User: The target is a putative ferredoxin from Actinomycetes.
Target sequence: MSIRDRLAGIAAPDTDARLAVDRVACEGRGICSELLAPAFTSDEWGYPIVHDEHVDADLGATAIRLCPVRALRWR
Starting binder: SPEGSIIVIAAREHAEIYREFMDEGDEEGMRNTLRIASKIIALASRDQALVILEIARDYGVADVWNVAARHLRENFGVEVPLQQ

Structure prediction before any mutation:
């Protein structure tokens, strides 16, 4: 699978992009806080604390792609 | 370690993608990828950015190298020559 194929279909919506966390699927990997601080930070177990769902579209798409358990999505 | 951070992992992926677009001559793909890489690199610590320099060198992607070099100079006082 090419890198282009891995990027397909993850783009933020054009307006009012909000990044949501599926806390049931989340495994506390800290991905969100490194890419999306200060809007997303981590608790002591590495789970995201969401202060603002409106994140940079490029960084949000990157976080979605890098999450190994696919706990992040646009809504 | 800095090599295992999400910032370095994301930067590596974008350097690889940039190289792929460069090899294909896809200038729009290059611009879009560099925009995203620049946002990722702006988040890097000094040590992460030093690793990103090595990654950019390994992929032969001068534009990504220069983003990391400017970040290091501007935020950490580390002098790194720019590439063509």
């Amino acid at each position: 699978m090419s890198i282009r194929d891995r990027l397909a279909g993850i783009a933020a919506p054009d307006t009012d992009a909000r990044l949501a966390v599926d806390r049931v699927a989340c495994e506390g990997r800290g991905i969100c806080s490194e890419l999306l601080a200060p809007a997303f930070t981590s608790d002591e177990w590495g789970y995201p604390i969401v202060h603002d769902e409106h994140v940079d579209a490029d960084l949000g798409a990157t976080a979605i792609r890098l999450c190994p358990v696919r706990a992040l999505r646009w809504r | 370690s800095p090599e295992g951070s999400i910032i370095v992992i994301a930067a590596r992926e974008h350097a690889e993608i940039y190289r792929e677009f460069m090899d294909e001559g896809d200038e729009e793909g290059m611009r879009n990828t560099l925009r995203i890489a620049s946002k990722i690199i702006a988040l890097a610590s000094r040590d992460q950015a030093l690793v990103i320099l090595e990654i950019a060198r390994d992929y032969g992607v001068a534009d990504v190298w220069n983003v990391a070099a400017r970040h290091l100079r501007e935020n950490f006082g580390v002098e790194v020559p720019l590439q063509q």

Model: All structures and binding effects here are computed estimates, untested by experiment.

User: Is the binder predicted to hold the target more firmly with S5T and A10S?

Model: No, far less firmly. Binder position 5 loses a faint contact with target E34, and position 10 grazes target L66 but no longer T62. Such small changes do not explain the drop.

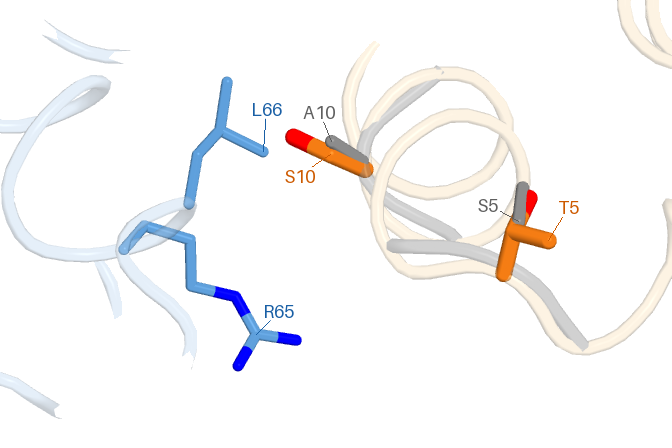
A10S and S5T near target R65 and L66, old binder overlaid on the new pose, with old side chains gray, new ones orange and target residues blue. Only one of the repeated predictions is pictured each time, with dashes for its possible hydrogen bonds; the discussion ignores those that don't recur across predictions.

User: Do E16A and L43V impair predicted binding?

Model: No, it stays about level, and the start remains the incumbent. The shorter valine loses target L35, and alanine gives up a marginal contact with target R6. Binder I7 now rests against target E34, perhaps compensating.

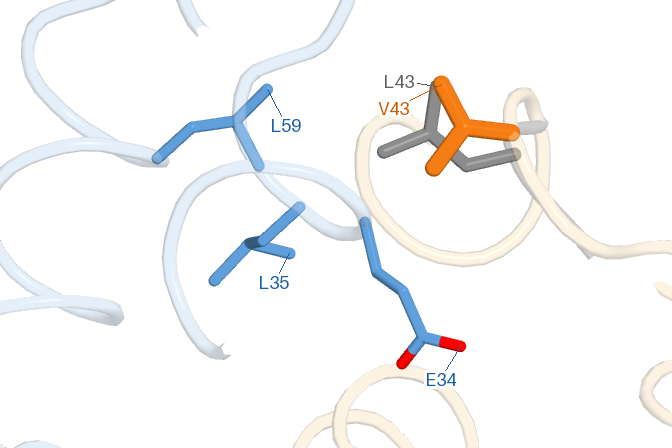
L43V with target E34, L35 and L59.

User: What do H14Y and L43W do to modeled binding?

Model: They weaken it greatly. Tyrosine trades histidine's hydrogen bond to target R65 for one to T62. Tryptophan loses target L35 and only brushes A37 and L59. Either larger ring may fit poorly.

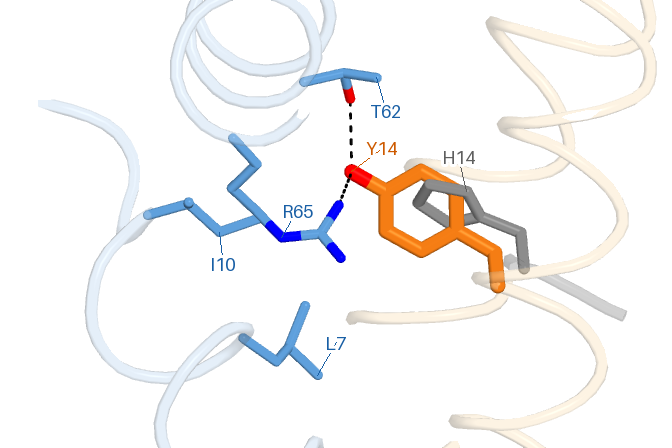
H14Y with target L7, I10, T62 and R65.

User: Is the I6M, N32D variant a poorer binder in the predictions?

Model: No, a better one, and it becomes the incumbent. Flexible methionine keeps isoleucine's contacts with target I31, E34 and L35, including the backbone hydrogen bond to E34, and also reaches L66. Binder D32 forms a salt bridge with target R4, while binder E24 loses its own. Either mutation could drive the gain.

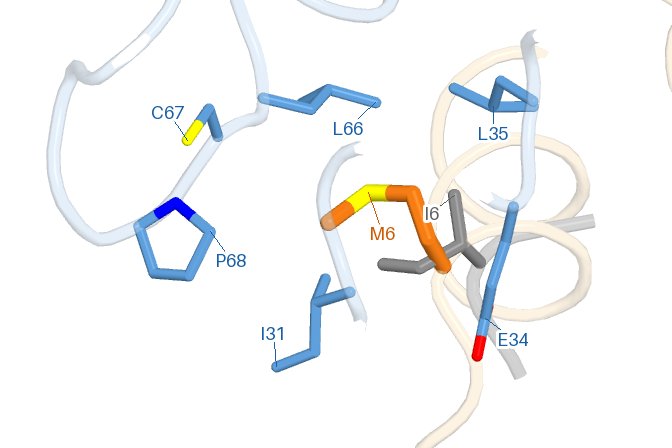
I6M with target I31, E34, L35, L66, C67 and P68.

User: How does E13G, I17K, R35A stack up against the incumbent in the modeling?

Model: Far behind, with no reliable placement on the target. The mutations remove salt bridges to target R65 and D58 and put a positive charge where binder I17 lay against target R6 and L7. Glycine may also loosen the first helix.

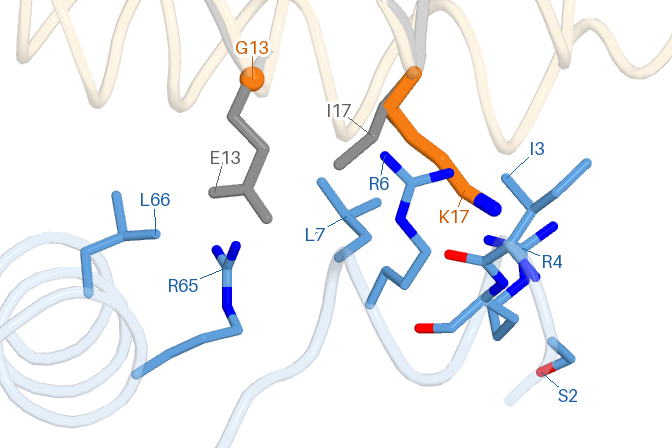
I17K and E13G overlaid on the earlier pose, near target I3, R4, R6, L7 and R65.

User: How does A11V, D32N, A69V compare in predicted affinity?

Model: It falls far short. Neutral asparagine loses the salt bridge to target R4, the binder shifts, and its M6 leaves target I31 and E34. Neither valine makes steady target contact, though both could disturb the binder's fold.

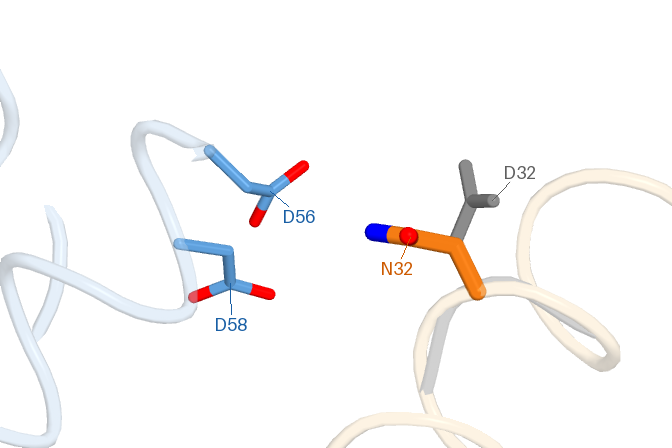
D32N near target D56 and D58, old binder overlaid on the new pose.

User: Do A10V, D32N and R35T give a firmer modeled grip?

Model: No, a looser one. Salt bridges to target R4 and D58 vanish, and binder position 10 moves from target L35 to R65. The pose shifts, again pulling binder M6 off target I31 and E34. Both shifted variants share D32N, suggesting that the aspartate helps hold the orientation.

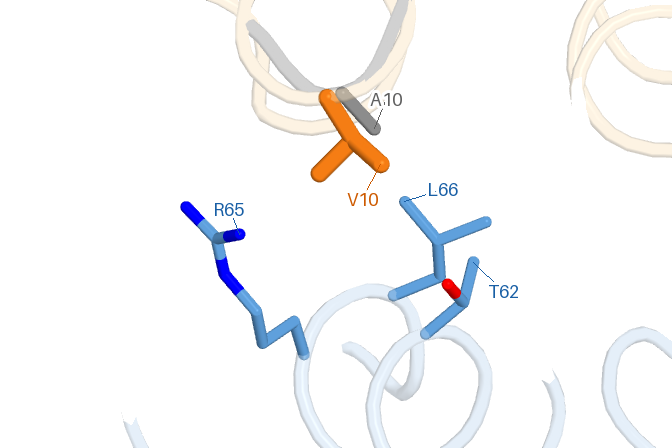
A10V near target T62, R65 and L66, old binder overlaid on the new pose.

User: Are I36K and K39L expected to impair binding?

Model: Yes, severely, and no dependable pose emerges. Binder I36 lay against target L7 and D58, while K39 formed salt bridges with target D56 and D58. The mutations probably put charge where a hydrophobic group belongs, and the reverse.

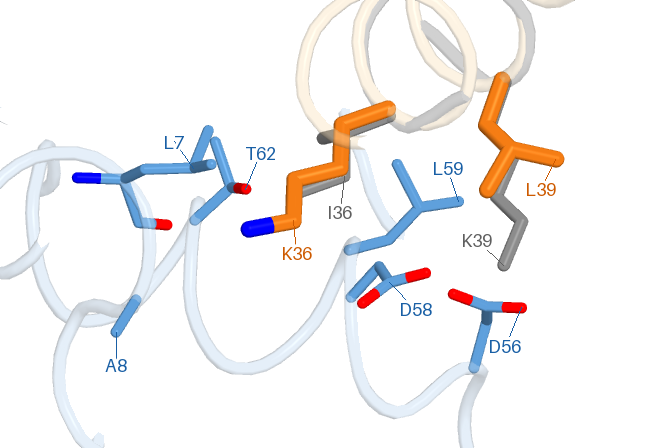
I36K and K39L overlaid on the earlier pose, near target L7, D56, D58 and L59.

User: What do Q48K and E79D do to predicted binding?

Model: They strengthen it, giving a new incumbent. Lysine forms a salt bridge with target E34, where glutamine had no steady contact. Binder S5 also hydrogen bonds to E34, and binder E13 pairs with target R6. Position 79 stays off the interface, so Q48K is the likelier contributor.

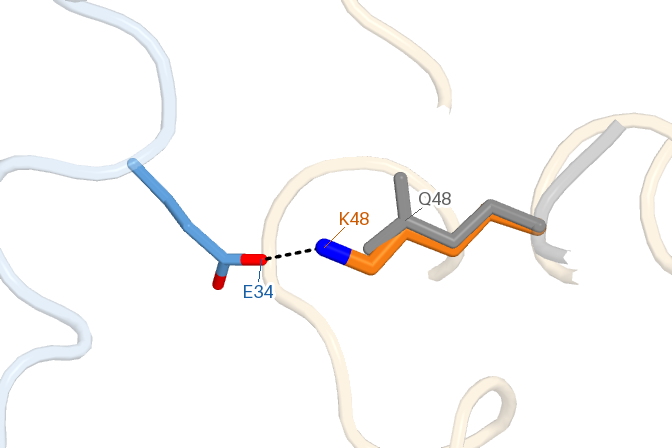
Q48K with target E34.

User: Is I36L, K48I modeled as a poorer binder?

Model: Yes, poorer. Leucine keeps the contacts with target L7 and D58, although binder F21 loses L7. Uncharged isoleucine cannot pair with target E34, and that lost salt bridge is a plausible cause.

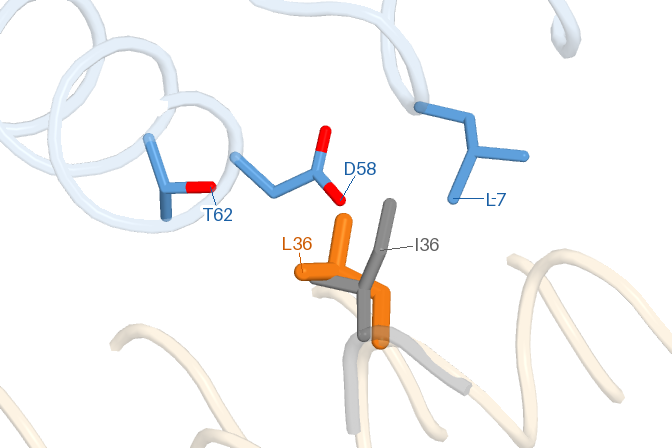
I36L with target L7, D58 and T62.

User: Where do the predictions put E20V, E24D, D32G against the incumbent?

Model: Behind it. Valine still meets target I3 but loses the salt bridge to R6, and glycine loses the one to R4. D24 makes no steady contact, and binder F21 leaves target R4 and L7. These arginines seem to favor acidic partners at binder positions 20 and 32.

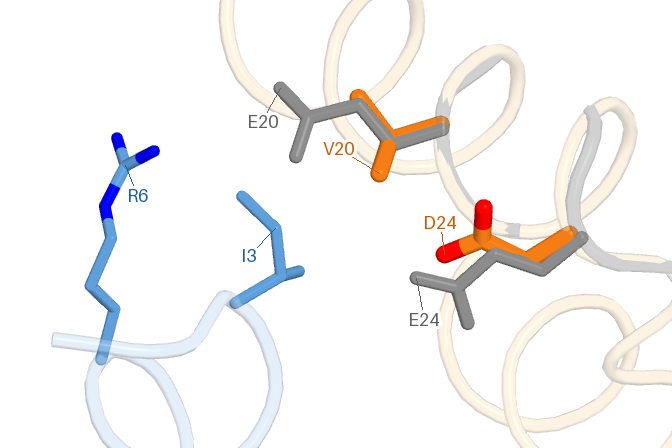
E20V and E24D with target I3 and R6.

User: How does M6L, I7V, A10K compare in computed affinity?

Model: It falls far short, without a trustworthy pose. Binder M6 spanned target I31, E34, L35, L66 and P68, which branched leucine may not manage. A long, charged lysine also replaces the alanine against target L35. Their effects cannot be separated from that of I7V.

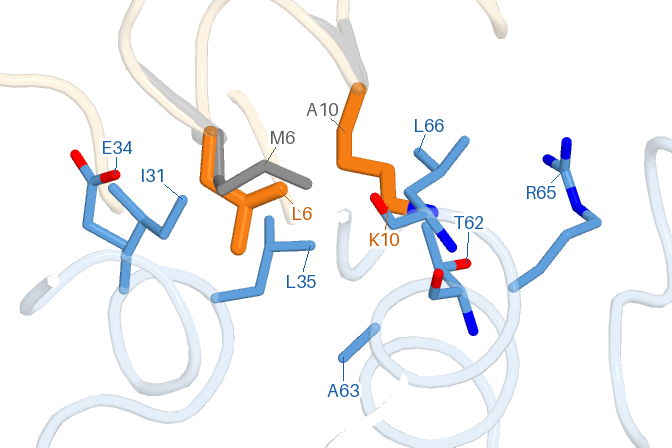
M6L and A10K overlaid on the earlier pose, near target I31, E34, L35 and L66.

User: Would A10E and E16Q hold the target more firmly in the model?

Model: No, much less firmly. Binder E10 leaves target L35 for L66 and a salt bridge with R65, while binder E13 loses its own R65 bridge. Q16 only grazes target R6, and binder S5 and M6 lose their hydrogen bonds to target E34. The new pairing apparently displaces more than it adds.

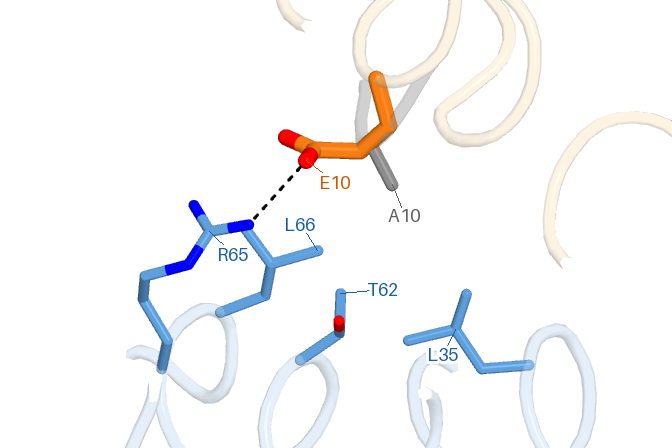
A10E with target L35, T62, R65 and L66.

User: Do M6F, E16R and I36L harm predicted binding?

Model: Yes, greatly. Phenylalanine reaches target R29 and G30 but abandons L35 and L66, so the rigid ring may not fit where methionine does. Arginine loses the salt bridge to target R6. Leucine retains target L7 and D58, but binder F21 again loses L7.

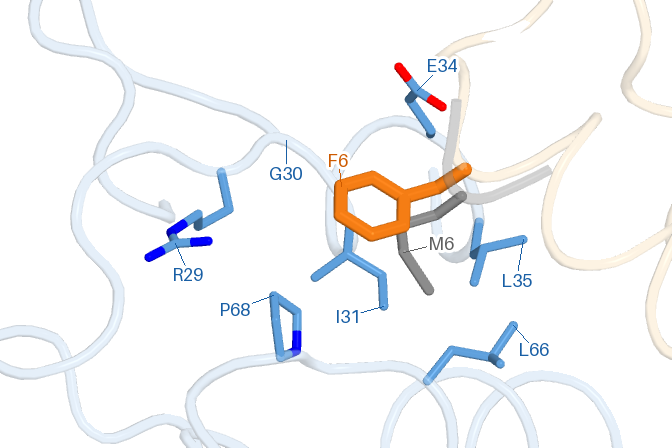
M6F with target R29, G30, I31, E34, L35, L66 and P68.

User: What do I7M, D26N and K39L do to computed binding?

Model: They weaken it sharply. Leucine still lies against target D56 and L59 but cannot form lysine's salt bridges, and asparagine loses the bridge to target R4. Binder M7 gains a backbone hydrogen bond to target E34, which apparently cannot offset those losses.

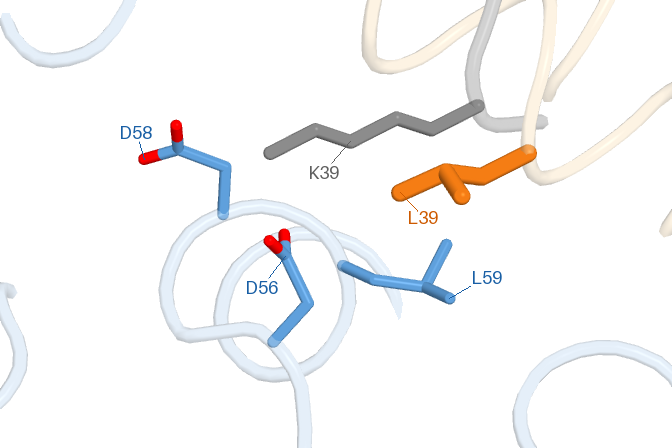
K39L with target D56, D58 and L59.

User: Is S5Q, E24K, E28I expected to be a poorer binder?

Model: Yes, far poorer, and it adopts a different pose. Q5 loses serine's hydrogen bond to target E34, while K24 hydrogen bonds to the backbone of target L7. Removing acids that grazed target I3 and R4 may weaken attraction to that arginine-bearing helix.

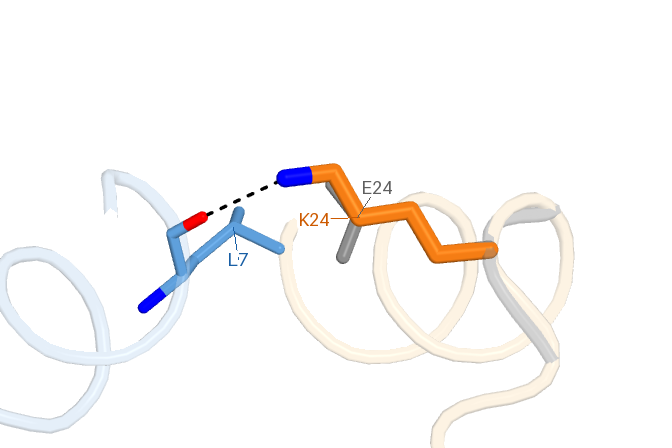
E24K with target L7, old binder overlaid on the new pose.

User: How does H14T, K39R stack up in the predictions?

Model: Far behind, with no convincing pose. Arginine keeps the charge, but its broader tip may not suit lysine's place among target D56, D58 and L59. Binder H14 only brushed target L7 and T62, yet threonine, which favors helices less, could also be responsible.

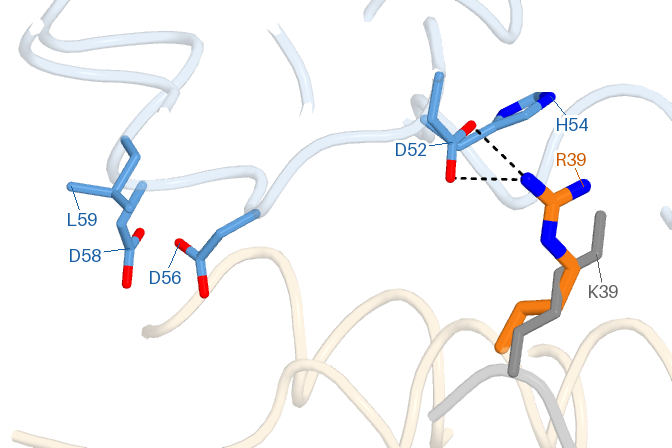
K39R overlaid on the earlier pose, near target D52, H54, D56, D58 and L59.

User: How does A10S, E16K, R35S compare in predicted affinity?

Model: It outperforms the incumbent and replaces it. Small S10 keeps the contact with target L35, while binder M6 gains target C67 and binder E13 gains target L66. Yet salt bridges to target R6 and D58 disappear, and K16 sits near the like-charged R6, so the contacts do not readily explain the gain. Serine's tolerance here casts suspicion on S5T in the first step, though the backgrounds differ.

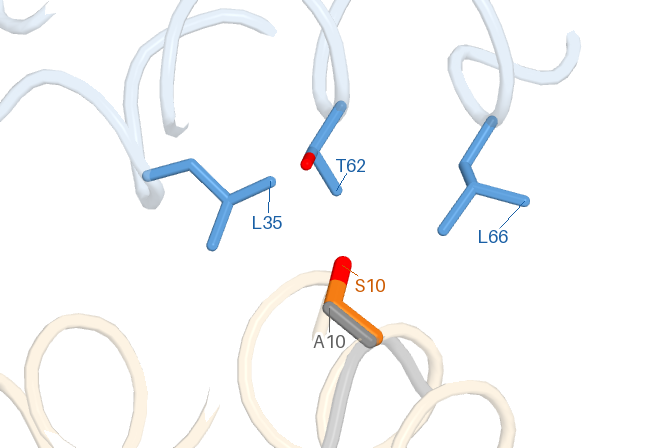
A10S with target L35, T62 and L66.

User: Do E20Q and K48R make the predicted hold firmer?

Model: No, less firm, so the incumbent stays. Glutamine keeps target I3 but turns the salt bridge with R6 into a hydrogen bond. Arginine preserves the bridge to target E34, and binder M6 loses target C67. The missing charge at position 20 is a plausible cause.

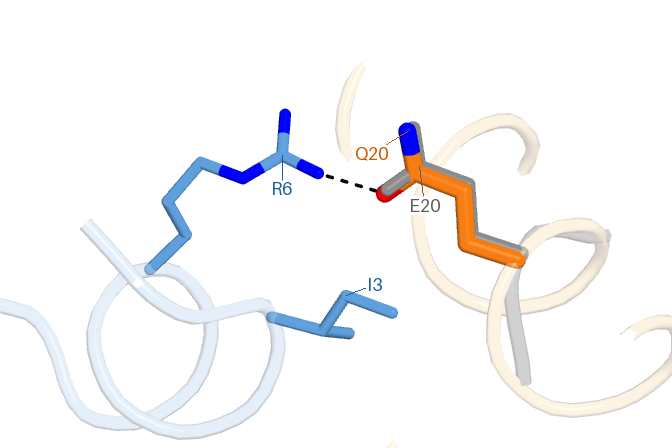
E20Q with target I3 and R6.

User: Which design is best overall, and what does this target want?

Model: The best carries I6M, A10S, E16K, N32D, R35S, Q48K and E79D, and is predicted to bind far better than the start, with a confidently modeled interface.
Final binder: SPEGSMIVISAREHAKIYREFMDEGDEEGMRDTLSIASKIIALASRDKALVILEIARDYGVADVWNVAARHLRENFGVDVPLQQ

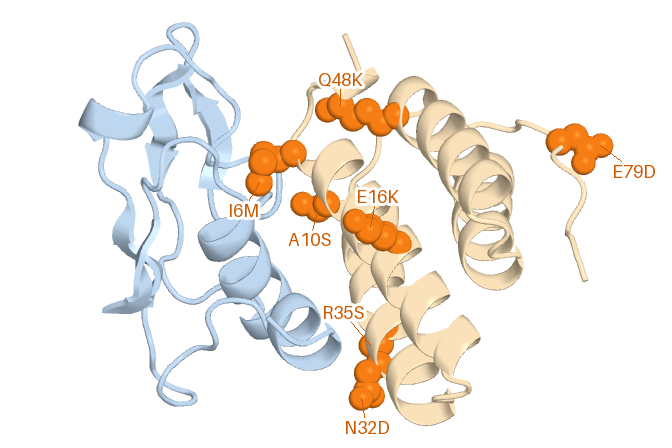
The final complex, target pale blue and binder pale orange, with side chains that differ from the start as orange spheres.

The predictions favor two hydrophobic anchors. Binder M6 lies across target I31, L35 and L66, with a small residue at position 10 and with I40 and L43 also covering L35. Binder I17, F21 and I36 gather around target L7.

Around these, they favor matched charges: binder E13 with target R6 and R65, E20 with R6, D32 with R4, K39 with D56 and D58, and K48 with E34. The salt bridges from binder positions 16 and 35 appear dispensable.

Since mutations came in groups, the cautions are inferences. The predictions disfavor leucine or phenylalanine at binder position 6, larger or charged residues at 10, lysine at 17 or 36, replacing H14 or K39, and removing the charge at 13, 20, 32 or 48.